# Swapping side chains on a minibinder for an HTH crp-type domain

The surface this binder covers is formed by helices of the target and a neighboring stretch of loop and strand. It is rich in leucine and valine, with charged side chains alongside. The target is the HTH crp-type domain-containing protein of Methylobacterium platani, and the binder is a helical miniprotein of 66 residues. All structures and binding changes here are computed predictions, not experimental observations.

Target sequence: MGRRSAGASVAHLFCELYLKLEVVGLARDHTYQLPLTQQDVGDARGLSNVHVNRVLRDLRESGLISWRRGGLEITDWQELAKLCDFDPTYLHLDRGAT

Starting binder: GPEEEAAARKFSALLEKALKEPTQANLDELESYAREAVRRFPNDRELRQKLVAGAIKARIVFRKAQ

Computed backbone of the complex, before any changes:
């Protein structure tokens, strides 16, 4: 229960960052620069280092993200967004407002 | 160039403001300026890296303040 909630919390962060960067032209193809450490992500979501490391490992092993050399790729957008119940209507309205 | 450098300085000032006072209005101003800077200087890699890093940091700080 707590692990699923922590996984949803981190997934939501990655989806939100993608959306906000994409609408300003700083991200595309579900890929963006994420110059943060795993500890920074944990701090942003209120997770211990051990907990955030496990969450990130699970996301990578499930094929949902790839995070290397400061670049984050959301390798399966639909499943990552589903994991955190991300609101796709908000995403579409922001993209269409250009 | 001097125009790209001026944009970087303005973005840094907006970033400092959004980090010190993490309000929706300050975050919106920062993100709006980033959009204009990307439009004006689409091929400036150094500026783009600064914009991405700042936008991410400002949003994370904003979320923690909520």
């Amino acid at each position: 229960m707590g692990r699923r909630s922590a996984g949803a919390s981190v997934a939501h962060l990655f989806c939100e960052l993608y959306l906000k960067l994409e609408v300003v032209g700083l991200a595309r193809d579900h890929t963006y620069q994420l110059p943060l450490t795993q500890q920074d992500v944990g701090d942003a979501r209120g997770l211990s280092n051990v907990h955030v490391n496990r969450v990130l490992r699970d996301l990578r092993e499930s094929g949902l993200i790839s995070w290397r050399r400061g670049g984050l790729e959301i390798t399966d957008w639909q499943e990552l967004a589903k994991l955190c119940d991300f609101d796709p209507t908000y995403l579409h309205l922001d993209r269409g407002a250009t | 160039g001097p125009e790209e450098e001026a944009a970087a300085r303005k973005f840094s000032a907006l970033l400092e403001k959004a980090l010190k006072e993490p309000t929706q209005a300050n975050l919106d101003e920062l993100e709006s300026y980033a959009r204009e800077a990307v439009r004006r200087f689409p091929n400036d890699r150094e500026l783009r890296q600064k914009l991405v890093a700042g936008a991410i940091k400002a949003r994370i700080v904003f979320r923690k303040a909520q």

Each variant makes one swap in the binder and is compared with the reference, the best design so far, which is initially the starting binder.

## V38P

Binder V38, in helix 2, rests against the target's loop residues G25 and L26. What does proline do here?

Result: The variant is predicted to bind much more weakly, and no reliable bound arrangement emerges. Proline lacks the backbone NH that a helix uses for hydrogen bonding, so it probably distorts helix 2 where it meets the loop.

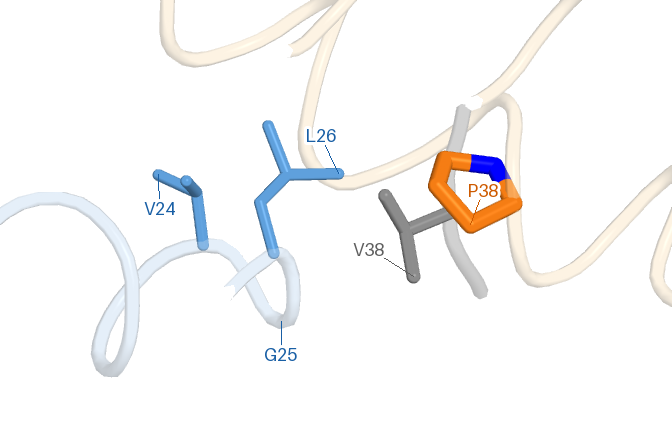
V38P near target V24, G25 and L26, with the old side chain gray, the new one orange and target residues blue. These views use one predicted model apiece and draw its polar contacts as dashes; the text follows the consensus of the predictions, so the two can differ.

## R63D

In helix 3, binder R63 lies against target E16 and forms a salt bridge with it, while also sitting near the like charge of target R45. How does reversing its charge play out?

Result: The swap is predicted to diminish binding sharply. The salt bridge disappears, and D63 places a negative charge near E16. Losing the bridge is the likely cost, perhaps compounded by repulsion.

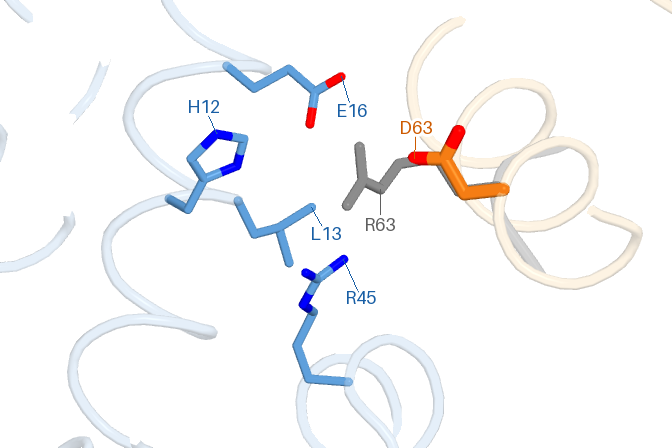
R63D with target H12, L13, E16 and R45.

## R35W

Binder R35, in helix 2, leans on target V24. How does a broad aromatic ring fare in its place?

Result: Much weaker binding is predicted, and the binder's placement becomes uncertain. Tryptophan removes a positive charge and replaces a flexible chain with rigid bulk, and either could be responsible.

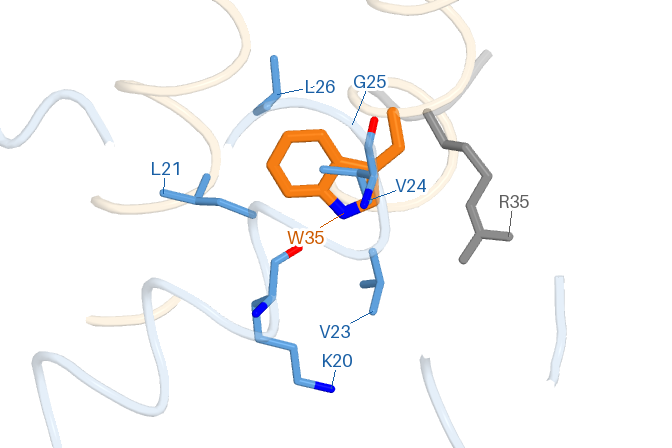
R35W overlaid on the reference's pose, with target K20, L21 and V23 through L26.

## R63N

Binder R63 pairs with target E16 and lies close to target R45. What if it becomes a neutral, polar asparagine?

Result: This variant is predicted to bind far more weakly. N63 makes no lasting contact with the target. Since asparagine brings no negative charge, losing arginine's reach and salt bridge seems sufficient to do the damage.

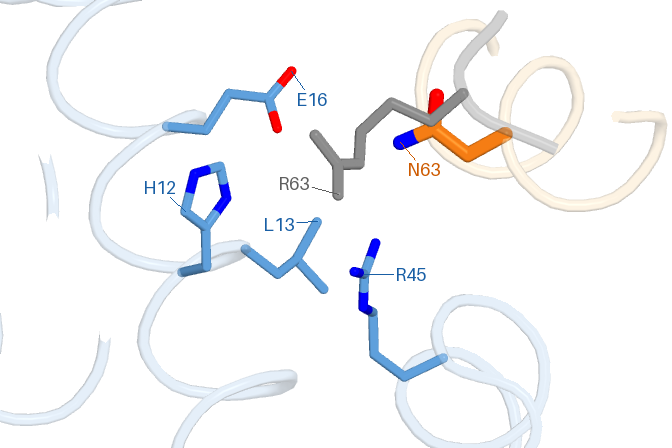
R63N beside target H12, L13, E16 and R45.

## I56L

Binder I56, in helix 3, nestles among target L17, L21, L34 and L36. Does its isomer leucine behave any differently?

Result: The swap is predicted to diminish binding greatly, leaving no dependable model of the complex. Leucine has the same size and greasiness but branches one carbon farther from the backbone, which suggests that this patch is sensitive to shape.

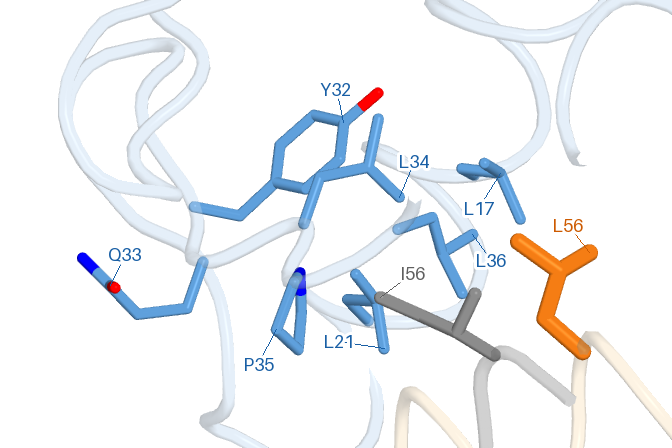
I56L with target L17, L21 and Y32 through L36.

## I56V

Valine branches as isoleucine does but is one carbon shorter. What happens when it replaces binder I56 among the target's leucines?

Result: The variant is predicted to bind much more weakly, with no well-defined position on the target. Matching the branch point is apparently not enough, and the missing carbon may leave a gap in the packing.

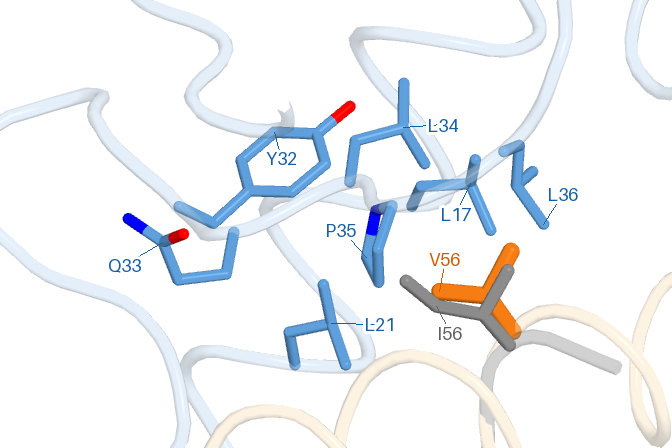
I56V near target L17, L21 and Y32 through L36.

## L51I

Binder L51, in helix 3, touches target L26. What is the effect of isoleucine here?

Result: A large loss of binding is predicted. I51 still touches L26, so the contacts do not explain it. Branching next to the backbone may suit the helix or the binder's own packing less well.

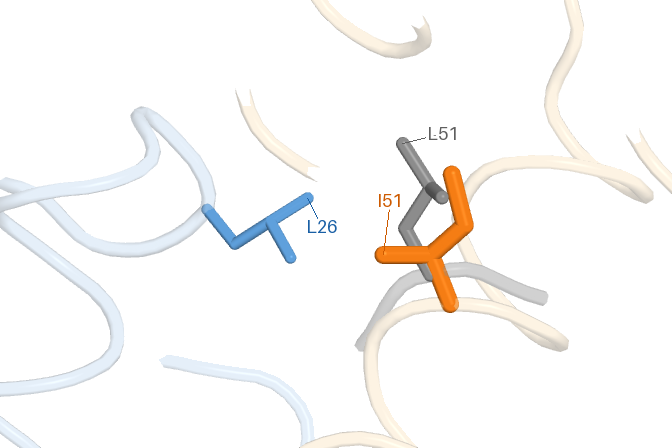
L51I next to target L26.

## R35M

Binder R35 meets the nonpolar side chain of target V24. How does methionine, long and flexible but uncharged, compare?

Result: This swap is predicted to diminish binding severely, although M35 keeps the contact with V24. Methionine and tryptophan both lack the positive charge, so charge may matter here, even though R35 shows no salt bridge to the target.

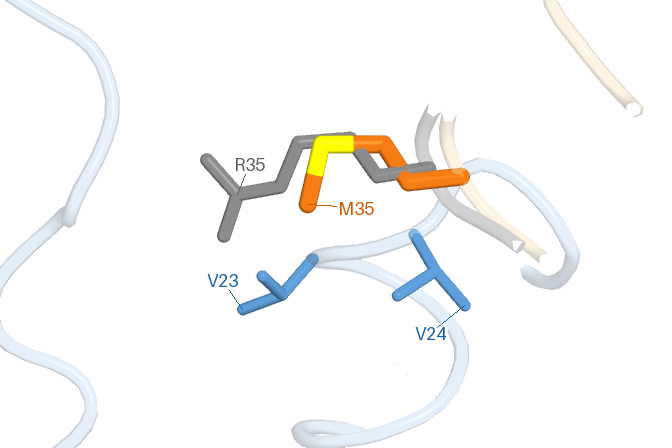
R35M with target V23 and V24.

## I56K

Binder I56 is in contact with target L17, L21, L34 and L36. What follows from putting lysine there?

Result: The variant is predicted to bind far more weakly, and its docking is unresolved. Besides changing the shape, lysine would bring a charge among leucines that cannot compensate it for lost water.

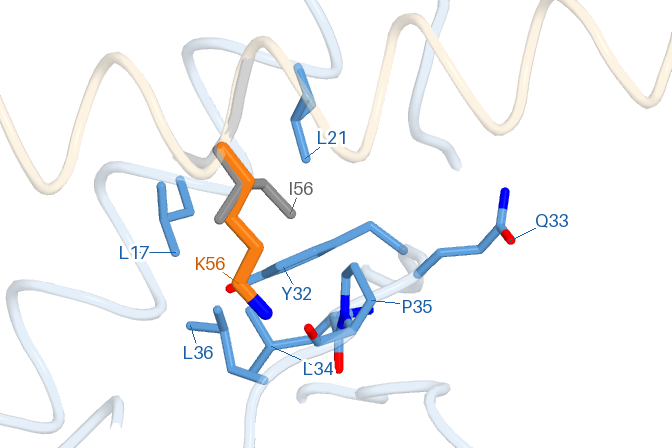
I56K overlaid on the reference's pose, with target L17, L21 and Y32 through L36.

## I60W

One turn farther along helix 3, binder I60 sits against target L36 and A44. What does the larger tryptophan do?

Result: Predicted binding is much weaker, and no trustworthy complex is found. The ring may be too bulky for the space beside L36 and A44, keeping helix 3 from seating.

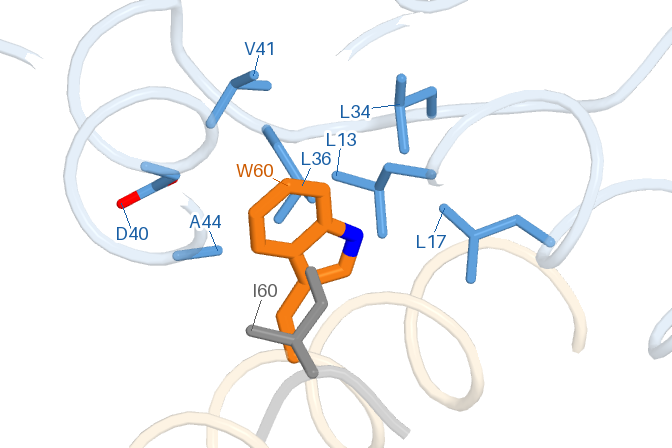
I60W with target L13, L17, L34, L36, D40, V41 and A44.

## R35K

Binder R35 rests on target V24. How does lysine, with the same charge and a smaller tip, perform?

Result: The variant is predicted to bind more tightly and becomes the reference, so K35 is carried forward. K35 also rests on V24. Together with the tryptophan and methionine variants, this suggests a preference for a flexible, positive side chain, though the contacts do not show why lysine outdoes arginine.

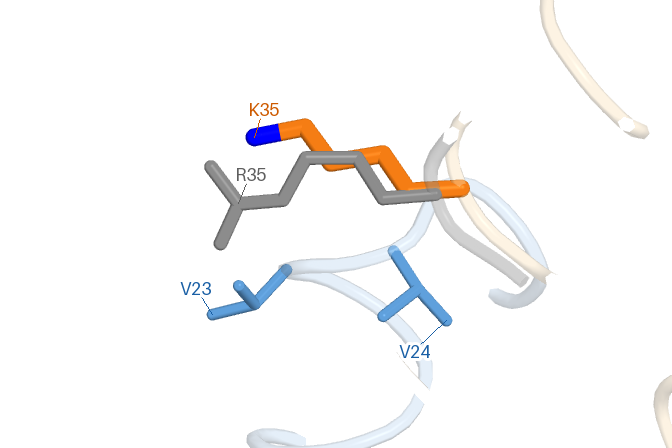
R35K beside target V23 and V24.

## A34F

Binder A34, in helix 2, only grazes target V24. What comes of enlarging it to phenylalanine?

Result: Against the new reference, the swap is predicted to diminish binding steeply, and the binding geometry is left in doubt. A light contact need not mean spare room, and the ring probably crowds the target or the binder's own helices.

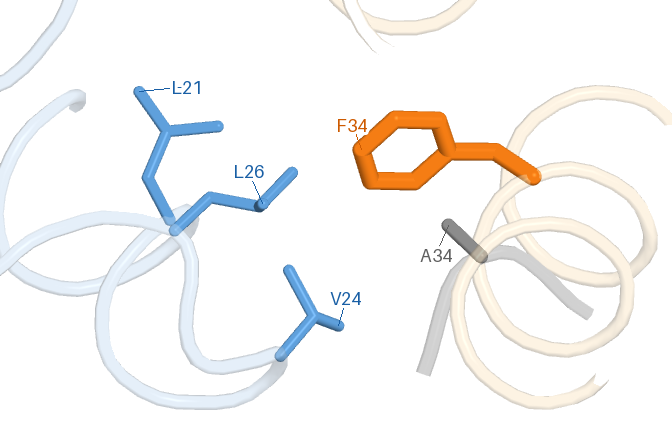
A34F near target L21, V24 and L26.

## I56M

Binder I56 fits among target L17, L21, L34 and L36. How does unbranched, pliable methionine do?

Result: This variant is predicted to bind much more weakly, without a convincing bound structure. Leucine, valine and methionine are all nonpolar, so the patch seems to require isoleucine's particular size and shape.

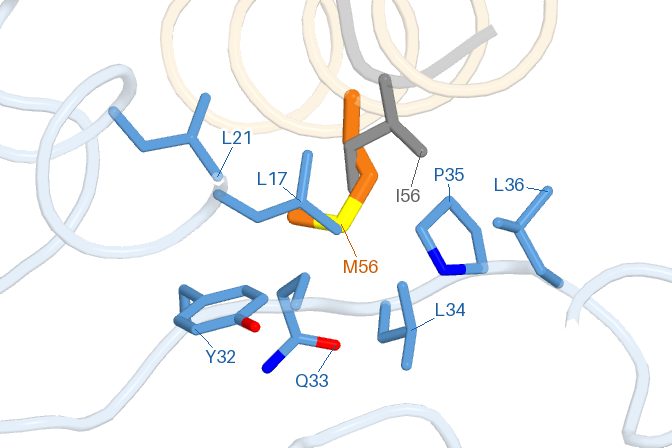
I56M with target L17, L21 and Y32 through L36.

## T23I

Binder T23 lies in a loop and has no persistent contact with the target. Does isoleucine change anything?

Result: Predicted binding is essentially unchanged, and the reference keeps T23. I23 does not engage the target either, which probably explains the indifference.

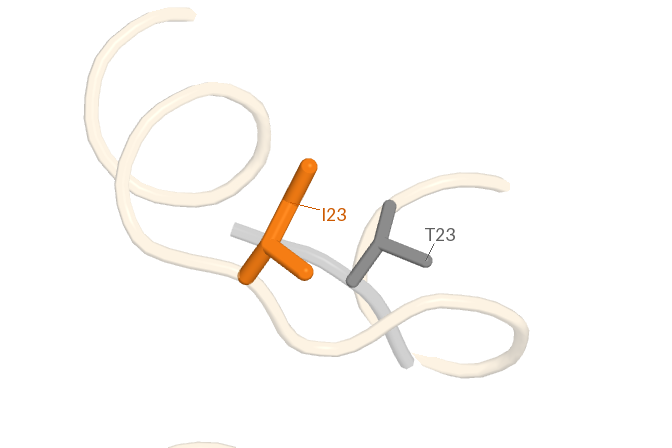
T23I, with no target residue close enough to be drawn.

## R63A

Binder R63 forms its salt bridge to target E16, with target R45 nearby. What does trimming it to helix-friendly alanine do?

Result: The swap is predicted to diminish binding strongly. A63 has no stable contact with the target. Elsewhere, binder R59 stops packing against E16, while binder I60 picks up a contact with L36 relative to this reference. Aspartate, asparagine and alanine all forfeit the bridge from position 63, making that the likeliest shared cause.

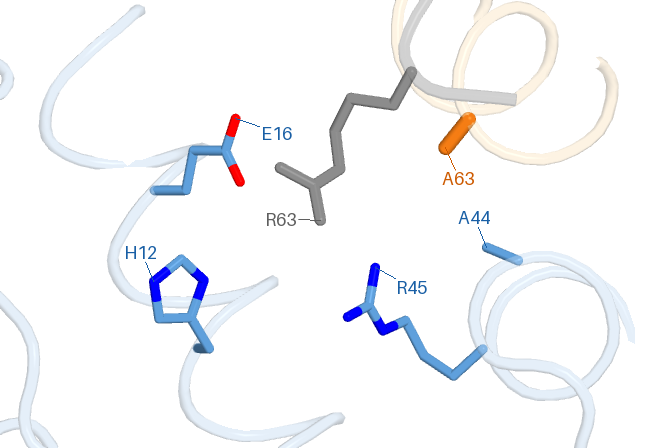
R63A with target H12, E16, A44 and R45.

## R59I

Binder R59, in helix 3, lies against target E16, L17 and K20. It forms a salt bridge with E16 but is also near the positive charge of K20. What is the net effect of isoleucine?

Result: The swap is predicted to boost binding, and the variant becomes the reference. I59 gives up E16 and keeps its contacts with L17 and K20. It probably suits the leucine and the hydrocarbon stem of the lysine while relieving charge repulsion, and R63 remains to pair with E16.

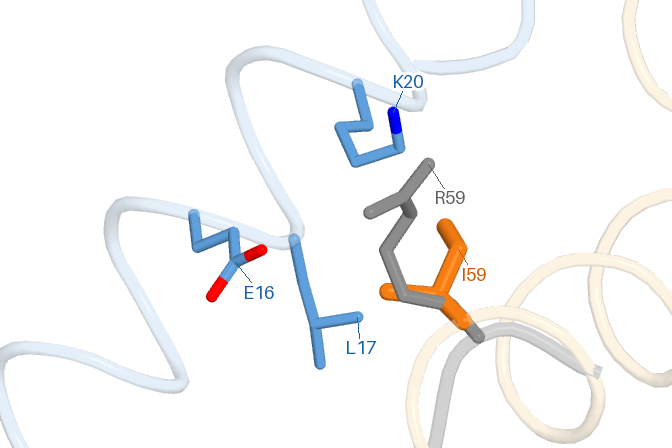
R59I beside target E16, L17 and K20.

## The overall best design

The best design carries R35K and R59I. It is predicted to bind much more tightly than the starting binder, and its interface is modelled with confidence.

Final binder: GPEEEAAARKFSALLEKALKEPTQANLDELESYAKEAVRRFPNDRELRQKLVAGAIKAIIVFRKAQ

In this model, binder E31 forms a salt bridge with target K20, and binder K64 hydrogen-bonds to the backbone of target D43. Binder R63 retains its bridge to E16, though it now lies near the like charge of K20.

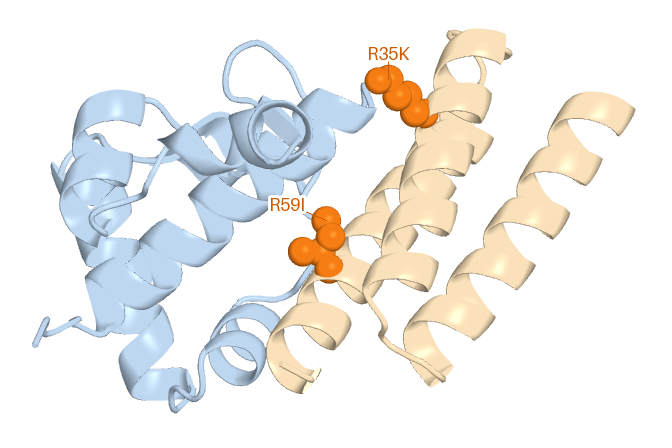
The whole final complex, with the target pale blue, the binder pale orange and the side chains that differ from the start as orange spheres.

## What this target wants

The predictions favor a closely fitted nonpolar center on binder helix 3. Position 56 calls for isoleucine against target L17, L21, L34 and L36, flanked by isoleucine at 59 against L17 and K20 and at 60 against A44. Target L26 is covered by binder V38, L51 and V52, while binder R48 hydrogen-bonds to the backbone of G25. R48 and V52 are never varied, so their importance is inferred from contacts alone.

Around that center, the predictions favor arginine at 63 to reach target E16 and lysine at 35 beside target V24. A salt bridge is not always worth keeping: at 59, where it comes with a like charge nearby, the nonpolar residue is preferred.

The predictions argue against proline at 38, large aromatic rings at 34, 35 and 60, a charge at 56, and removing the positive charge at 35 or 63. Even seemingly conservative nonpolar swaps at 51 and 56 carry a large predicted cost.